# A nanobody against an acyl-CoA thioester hydrolase from Psychroflexus

Target sequence: MKAKKFTYNYQITSTDLDELNHLNNIRSIELILDAAKQHWEQLASTKLKSEFAWFLVEHHIKYKSQGFLGDQLKLVTWVENTSAIKSVRIVEVYRDDTLLTTSTTTWCLVNQATKTLSKIPPEILSLFD

Starting nanobody, numbered sequentially along the chain: EVQLVESGGGLVQAGGSLRLSCAASGRTDNIISEGWFRQAPGKERTFVARIILIGGMRYYADSVKGRFTISRDNAKNTVYLQMNSLKPEDTAIYYCAARARTPPGKAKLYWGQGTQVTVSS

Backbone model:
């Protein structure tokens, strides 16, 4: 099955820059995680969002090129792999055709009523396919 | 629009503790991250702590690491700053800040009104 991709657009403004006038690394992390959140929000029902929360276990990020004021960023994200208890997500950050940043995040699902880790149900697995 | 209201400031002896609260209202579902900044008399506003809402990653200024802890109650849309081992140098107006998504493809910083923290010797 091919992974369902989600596109997230963002324009860099002055409040996003570090002292070298490049996209701040913490802002990059915020955008990457927000793209992941918005993909989930788009696909998940109100019931699923009330029953479950995602817990970030691991984040690997590689910075390949800099972002600059006024850049129109395109973040492309999808779930790459899923085990019974973990979901691995890729986020790629582009300016036009140039890849600026890649990210791999690993998530666990938490049942909000019990506050315990949950197996990822088929209903959720199918959302990303 | 996001509105932020701080509370919990006051006068405390050096070595003491305070807990600041910041309640968010309005379009809170657009908030990406929240944090605290402070401004000492005659100084620029400086970063203290930040939490990214999804994933819960936390960042601190070097001057407060190990003494201050940022946390969030998502159900109450409230961020906290637990300040321990306070020093006179921590005296400042503390501002809550939130970065929220604005349509389309942008974000904006919102600020609270500030709460005074005074640490006496």
């Amino acid at each position: 099955m091919k992974a369902k991709k989600f596109t997230y657009n963002y324009q860099i403004t002055s409040t996003d820059l570090d002292e070298l006038n490049h996209l701040n690394n913490i802002r990059s992390i915020e955008l990457i995680l927000d793209a992941a959140k918005q993909h989930w929000e788009q696909l998940a029902s109100t019931k699923l969002k009330s029953e479950f929360a995602w817990f970030l276990v691991e984040h690997h990020i590689k910075y390949k090129s800099q972002g600059f004021l006024g850049d129109q960023l395109k973040l492309v994200t999808w779930v790459e792999n899923t085990s019974a208890i973990k979901s691995v997500r890729i986020v790629e950050v582009y300016r036009d055709d140039t890849l600026l940043t890649t990210s791999t995040t690993t998530w666990c699902l938490v049942n909000q009523a019990t506050k315990t880790l949950s197996k990822i149900p088929p209903e959720i697995l199918s959302l990303f396919d | 629009e996001v509105q932020l209201v701080e509370s919990g400031g006051g006068l405390v002896q050096a070595g003491g503790s305070l807990r600041l609260s910041c309640a968010a209202s309005g379009r809170t579902d657009n908030i990406i991250s929240e944090g605290w900044f402070r401004q000492a008399p005659g100084k620029e506003r400086t970063f203290v702590a930040r939490i990214i809402l999804i994933g819960g990653m936390r960042y601190y200024a070097d001057s407060v690491k190990g003494r201050f802890t940022i946390s969030r109650d998502n159900a109450k849309n409230t961020v906290y700053l637990q300040m321990n081992s306070l020093k006179p140098e921590d005296t400042a107006i503390y501002y809550c800040a939130a970065r929220a998504r604005t349509p389309p493809g942008k974000a904006k910083l919102y600020w609270g009104q500030g709460t005074q923290v005074t640490v006496s010797s």

All structures and outcomes here are model predictions, and none has been checked by experiment.

## CDR2 and CDR3 around the target's Glu30

What does I52N do to the starting design, our first reference? The binder's Ile52, in CDR2, rests against the target's Ile29 and Glu30. The design is far inferior by the score. It has no reliable predicted pose, perhaps because a polar amide is a poor partner for the greasy side chain of Ile29.

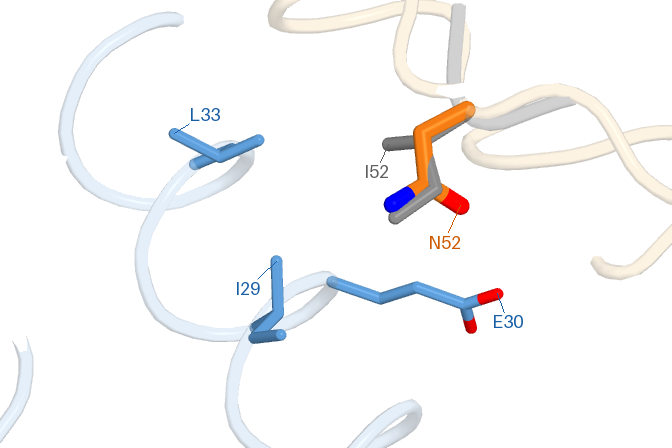
I52N overlaid on the reference pose near target Ile29, Glu30 and Leu33, with the old side chain gray, the new one orange and target residues blue, as in all close-ups. In every panel, a dashed line is a polar contact in that particular model; the discussion ignores those that don't recur across predictions.

How does R99S fare? Arg99, in CDR3, hydrogen-bonds to the target's Thr15, forms salt bridges with Asp16 and Glu30, and lies against Arg27 despite their like charges. By the score, the swap is far inferior. The model cannot place this binder with confidence, and a short, neutral serine probably cannot sustain arginine's network.

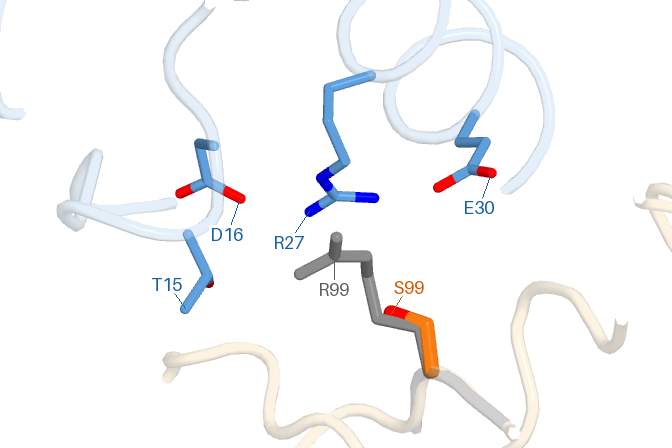
R99S overlaid on the reference pose, with target Thr15, Asp16, Arg27 and Glu30.

What about A107V, where a CDR3 alanine touches the target's Tyr10? This design ranks as far inferior. No dependable pose emerges. Valine branches right beside the backbone, which may be awkward here, though the contacts do not establish a cause.

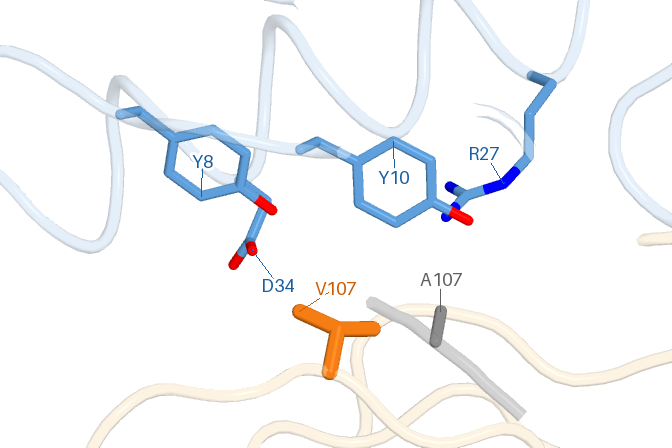
A107V with target Tyr8, Tyr10, Arg27 and Asp34.

## Facing the target's helix from Ile26 to Gln38

What follows from S33N? The binder's Ser33, in CDR1, sits against the target's Glu30 and hydrogen-bonds to it. The result is far inferior by the score, and its placement is uncertain. Asparagine can also donate a hydrogen bond, but may be too large for this spacing.

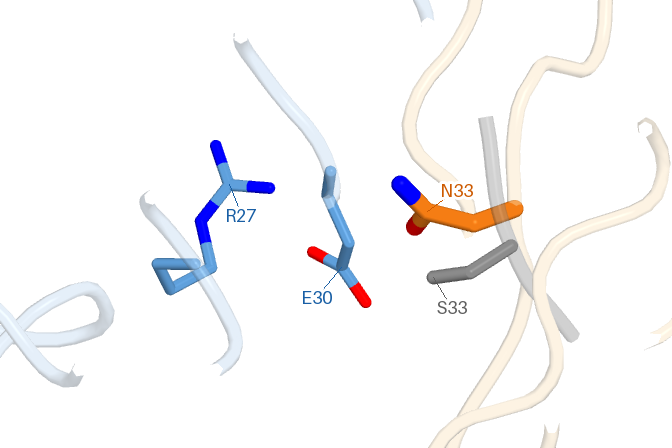
S33N with target Arg27 and Glu30.

How do I32Y+Y59S+R101N act together? Ile32 in CDR1 contacts the target's Glu30 and Asp34, and Tyr59 in CDR2 contacts its Ile26. Arg101 in CDR3 forms a salt bridge with target Asp34, touches Gln38 and lies near the like-charged Lys37. The combination is far inferior, with no trustworthy pose. It adds bulk at one site, removes a ring at another and drops a charge at the third, so no single swap can be blamed.

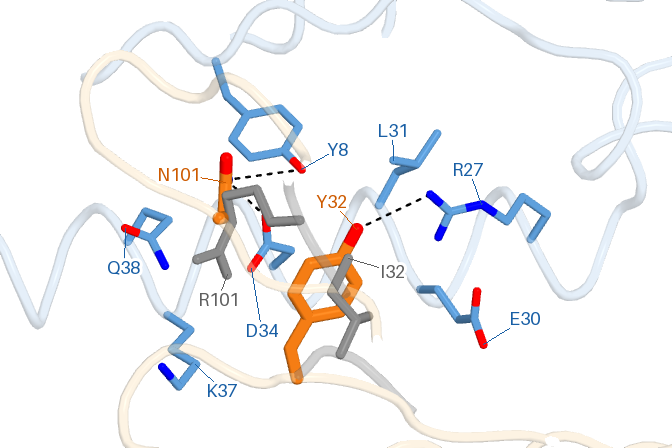
I32Y and R101N with target Tyr8, Arg27, Glu30, Leu31, Asp34, Lys37 and Gln38.

What happens with S33T, at the serine that bonds to the target's Glu30? The score marks it as far inferior, and again the pose is unresolved. Threonine keeps the hydroxyl and adds only a methyl group. Together with the asparagine result, this suggests there is very little spare room.

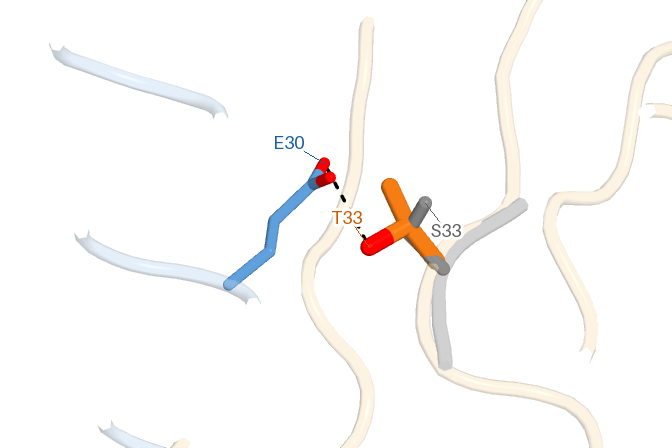
S33T with target Glu30.

And R101V, at the arginine paired with the target's Asp34? This design is far inferior by the score. The model finds no convincing arrangement. Valine has neither the reach nor the charge for that salt bridge, which likely matters more than any relief from repulsion by target Lys37.

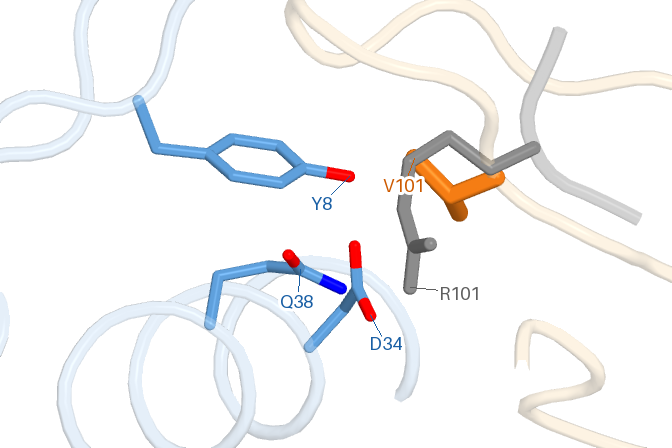
R101V with target Tyr8, Asp34 and Gln38.

## CDR3 beside the target's N-terminal strand

What does G105N bring? The binder's Gly105 makes a backbone-to-backbone hydrogen bond with the target's Gln11. The design is superior by the score and becomes the reference. Asn105 keeps that bond, leans on target Asn9 and Tyr10, and hydrogen-bonds to Gln72. The binder's Lys106 now touches and hydrogen-bonds to target Gln11, while its Met57 reaches target Leu56. A polar side chain seems to make use of a surface that glycine left untouched.

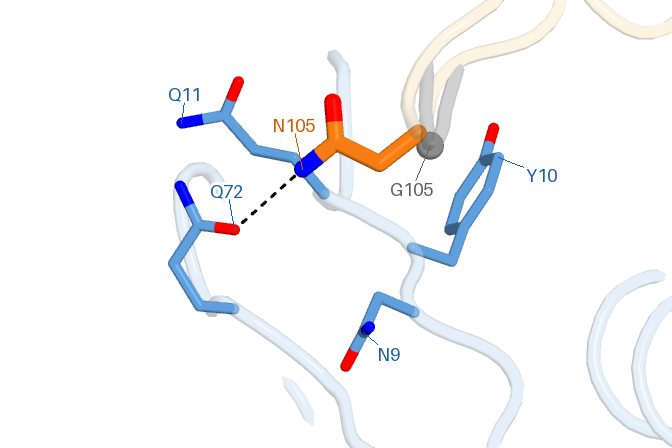
G105N with target Asn9, Tyr10, Gln11 and Gln72.

Where does I52L+R99V+P104L lead from this new reference? Ile52 contacts the target's Ile29 and Glu30, Arg99 holds its polar network around target Thr15 and Asp16, and Pro104 in CDR3 only grazes target Asn9. By the score, the trio is far inferior. No pose is predicted reliably. Losing Arg99 is a plausible cause, given R99S, but the other swaps may contribute.

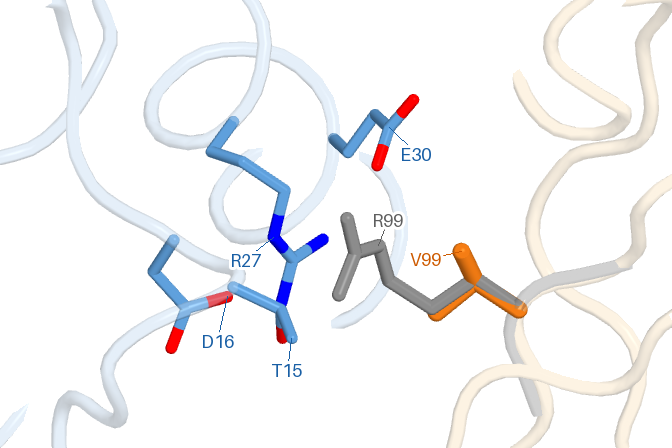
R99V overlaid on the reference pose, with target Thr15, Asp16, Arg27 and Glu30.

How does I31D+R101Q+A107Y compare? Ile31 in CDR1 just brushes the target's Lys37, Arg101 pairs with its Asp34, and Ala107 touches its Tyr10. The design comes out far inferior, and its position on the target is unclear. Glutamine cannot form arginine's salt bridge, echoing R101V, although the new acid or the bulky ring could also be responsible.

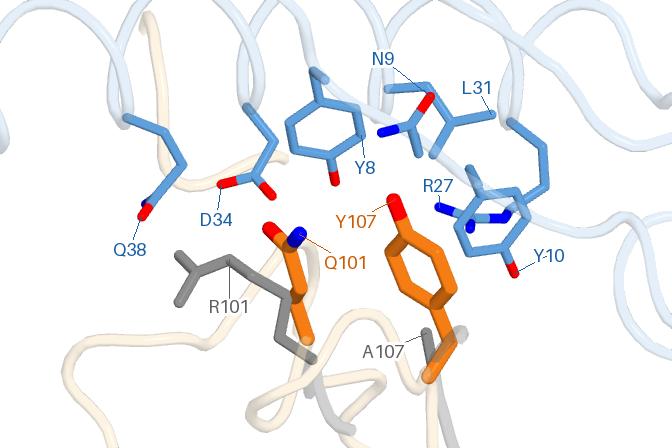
A107Y and R101Q overlaid on the reference pose, with target Tyr8, Asn9, Tyr10, Arg27, Leu31, Asp34 and Gln38.

## The patch around the target's Trp107

What is the effect of I54F? The binder's Ile54, in CDR2, lies against the target's Leu33, Lys37 and Trp107. This design is far superior by the score and takes over as the reference, carrying G105N with it. Phe54 gives up target Leu33, keeps Lys37 and Trp107, and adds Ala36, Trp40 and Trp54. Next door, the binder's Gly55 gains a backbone-to-backbone hydrogen bond with target Leu56, while its Met57 loses touch with target Ile29. The broad ring probably fills this tryptophan-lined patch better than isoleucine does.

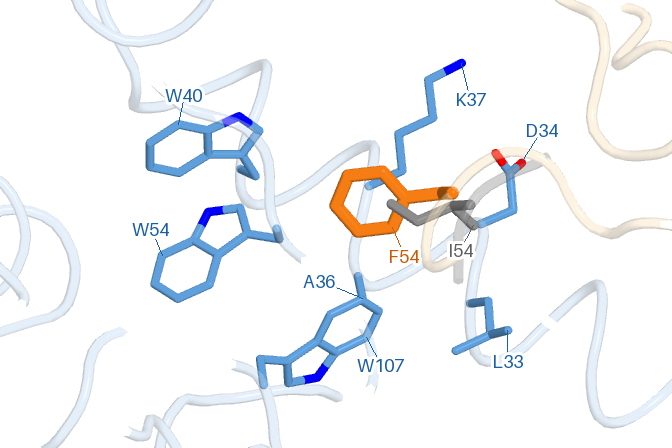
I54F with target Leu33, Asp34, Ala36, Lys37, Trp40, Trp54 and Trp107.

## Across the three loops

What comes of A100V, at a CDR3 alanine with no consistent target contact? The design is about level by the score, so the reference stays. Valine makes no lasting contact either, which likely explains the indifference.

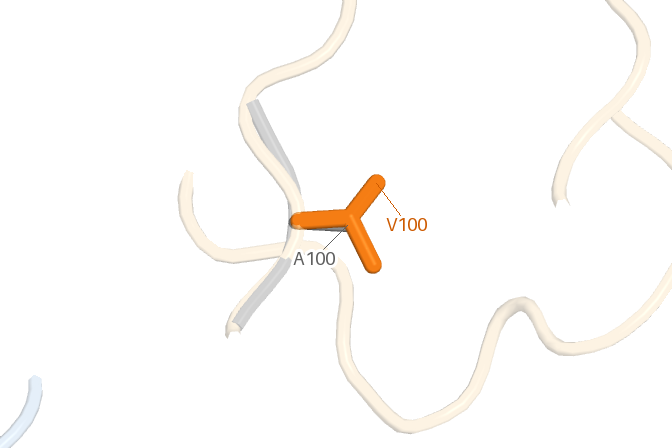
A100V, with no target residue close enough to be drawn.

How does I52Y turn out? In the current reference, Ile52 touches the target's Ile29, Glu30 and Leu33. The score rates the design far inferior. Tyr52 reaches the same residues, and the binder's Lys106 gains target Thr13. However, the binder's Ser33, Arg50 and Met57 lose their packing against target Glu30, Ile26 and Leu33, respectively. The ring may crowd its neighbors away from the helix. Considered alongside I52N, this points to a need for a compact, nonpolar side chain.

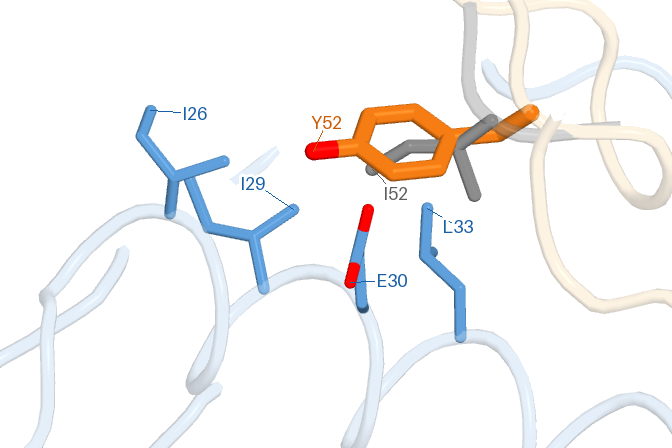
I52Y with target Ile26, Ile29, Glu30 and Leu33.

What about I32L, where the binder's isoleucine meets the target's Glu30 and Asp34? It is inferior by the score. Leu32 retains Asp34 but loses Glu30. The two side chains have the same size and similar chemistry, so the position of the branch probably matters.

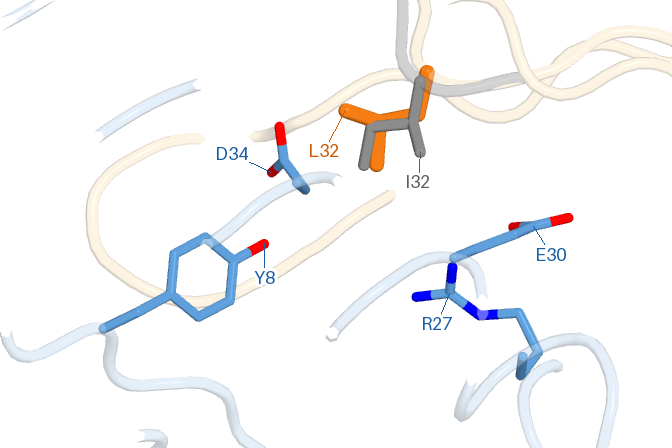
I32L with target Tyr8, Arg27, Glu30 and Asp34.

What does Y59L+T102L+A107Q do? Tyr59 rests on the target's Ile26, Thr102 in CDR3 has no persistent contact, and Ala107 touches target Tyr10. By the score, this design is superior and becomes the reference. Leu59 still meets Ile26, and Leu102 remains without a stable partner. Gln107 keeps Tyr10 and adds hydrogen bonds to target Tyr8 and Arg27. The binder's framework Phe47 gains target Ile26 and its Met57 regains target Ile29, but Asn105 loses its contacts with target Asn9, Tyr10 and Gln11.

Glutamine is flexible and unbranched near the backbone, so it may reach polar partners without the awkward fit suspected for valine. None of these swaps is tested alone, however, and the credit belongs to the set.

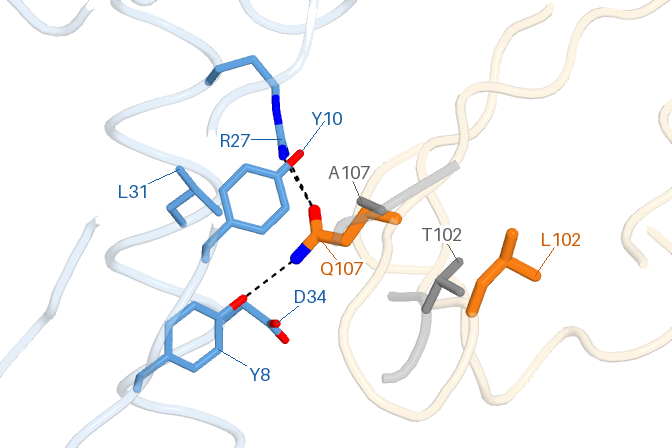
A107Q and T102L with target Tyr8, Tyr10, Arg27, Leu31 and Asp34.

## What this target wants

The best design overall carries I54F+Y59L+T102L+G105N+A107Q. It is far superior to the start by the score, and its interface is predicted with confidence.

Its sequence: EVQLVESGGGLVQAGGSLRLSCAASGRTDNIISEGWFRQAPGKERTFVARIILFGGMRLYADSVKGRFTISRDNAKNTVYLQMNSLKPEDTAIYYCAARARLPPNKQKLYWGQGTQVTVSS

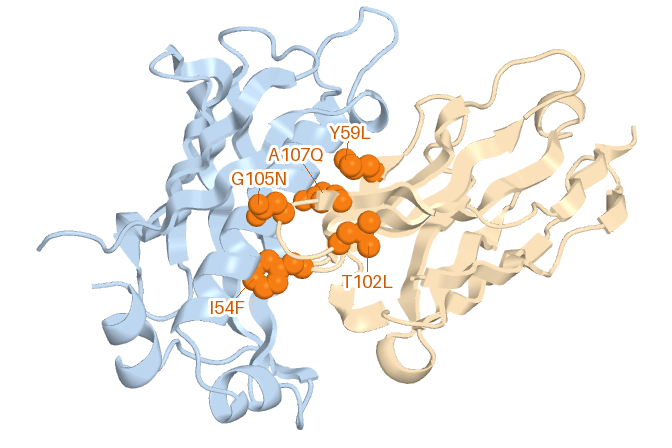
The whole final complex, with the target pale blue, the binder pale orange and side chains that differ from the start as orange spheres.

The predictions favor a largely nonpolar CDR2 surface. Phe54 fills the target's tryptophan patch, and Gly55 bonds to the backbone of target Leu56. The binder's Ile52 and Met57 cover target Ile29 and Leu33, while its Phe47 and Leu59 meet target Ile26.

They also favor positive charges facing the target's acids: Arg50 at Glu30, Arg99 at Asp16 and Arg101 at Asp34. In CDR1, they prefer a small serine at 33 to bond with target Glu30, and isoleucine over leucine at 32. In CDR3, glutamine at 107 suits the target's Tyr8, Tyr10 and Arg27 in the combination tried. Asparagine at 105 helps when introduced, though its contacts do not persist.

The predictions argue against removing Arg99 or Arg101, enlarging Ser33, putting asparagine or tyrosine at 52, or putting valine at 107. Position 100, which makes no steady contact, tolerates alanine and valine about equally.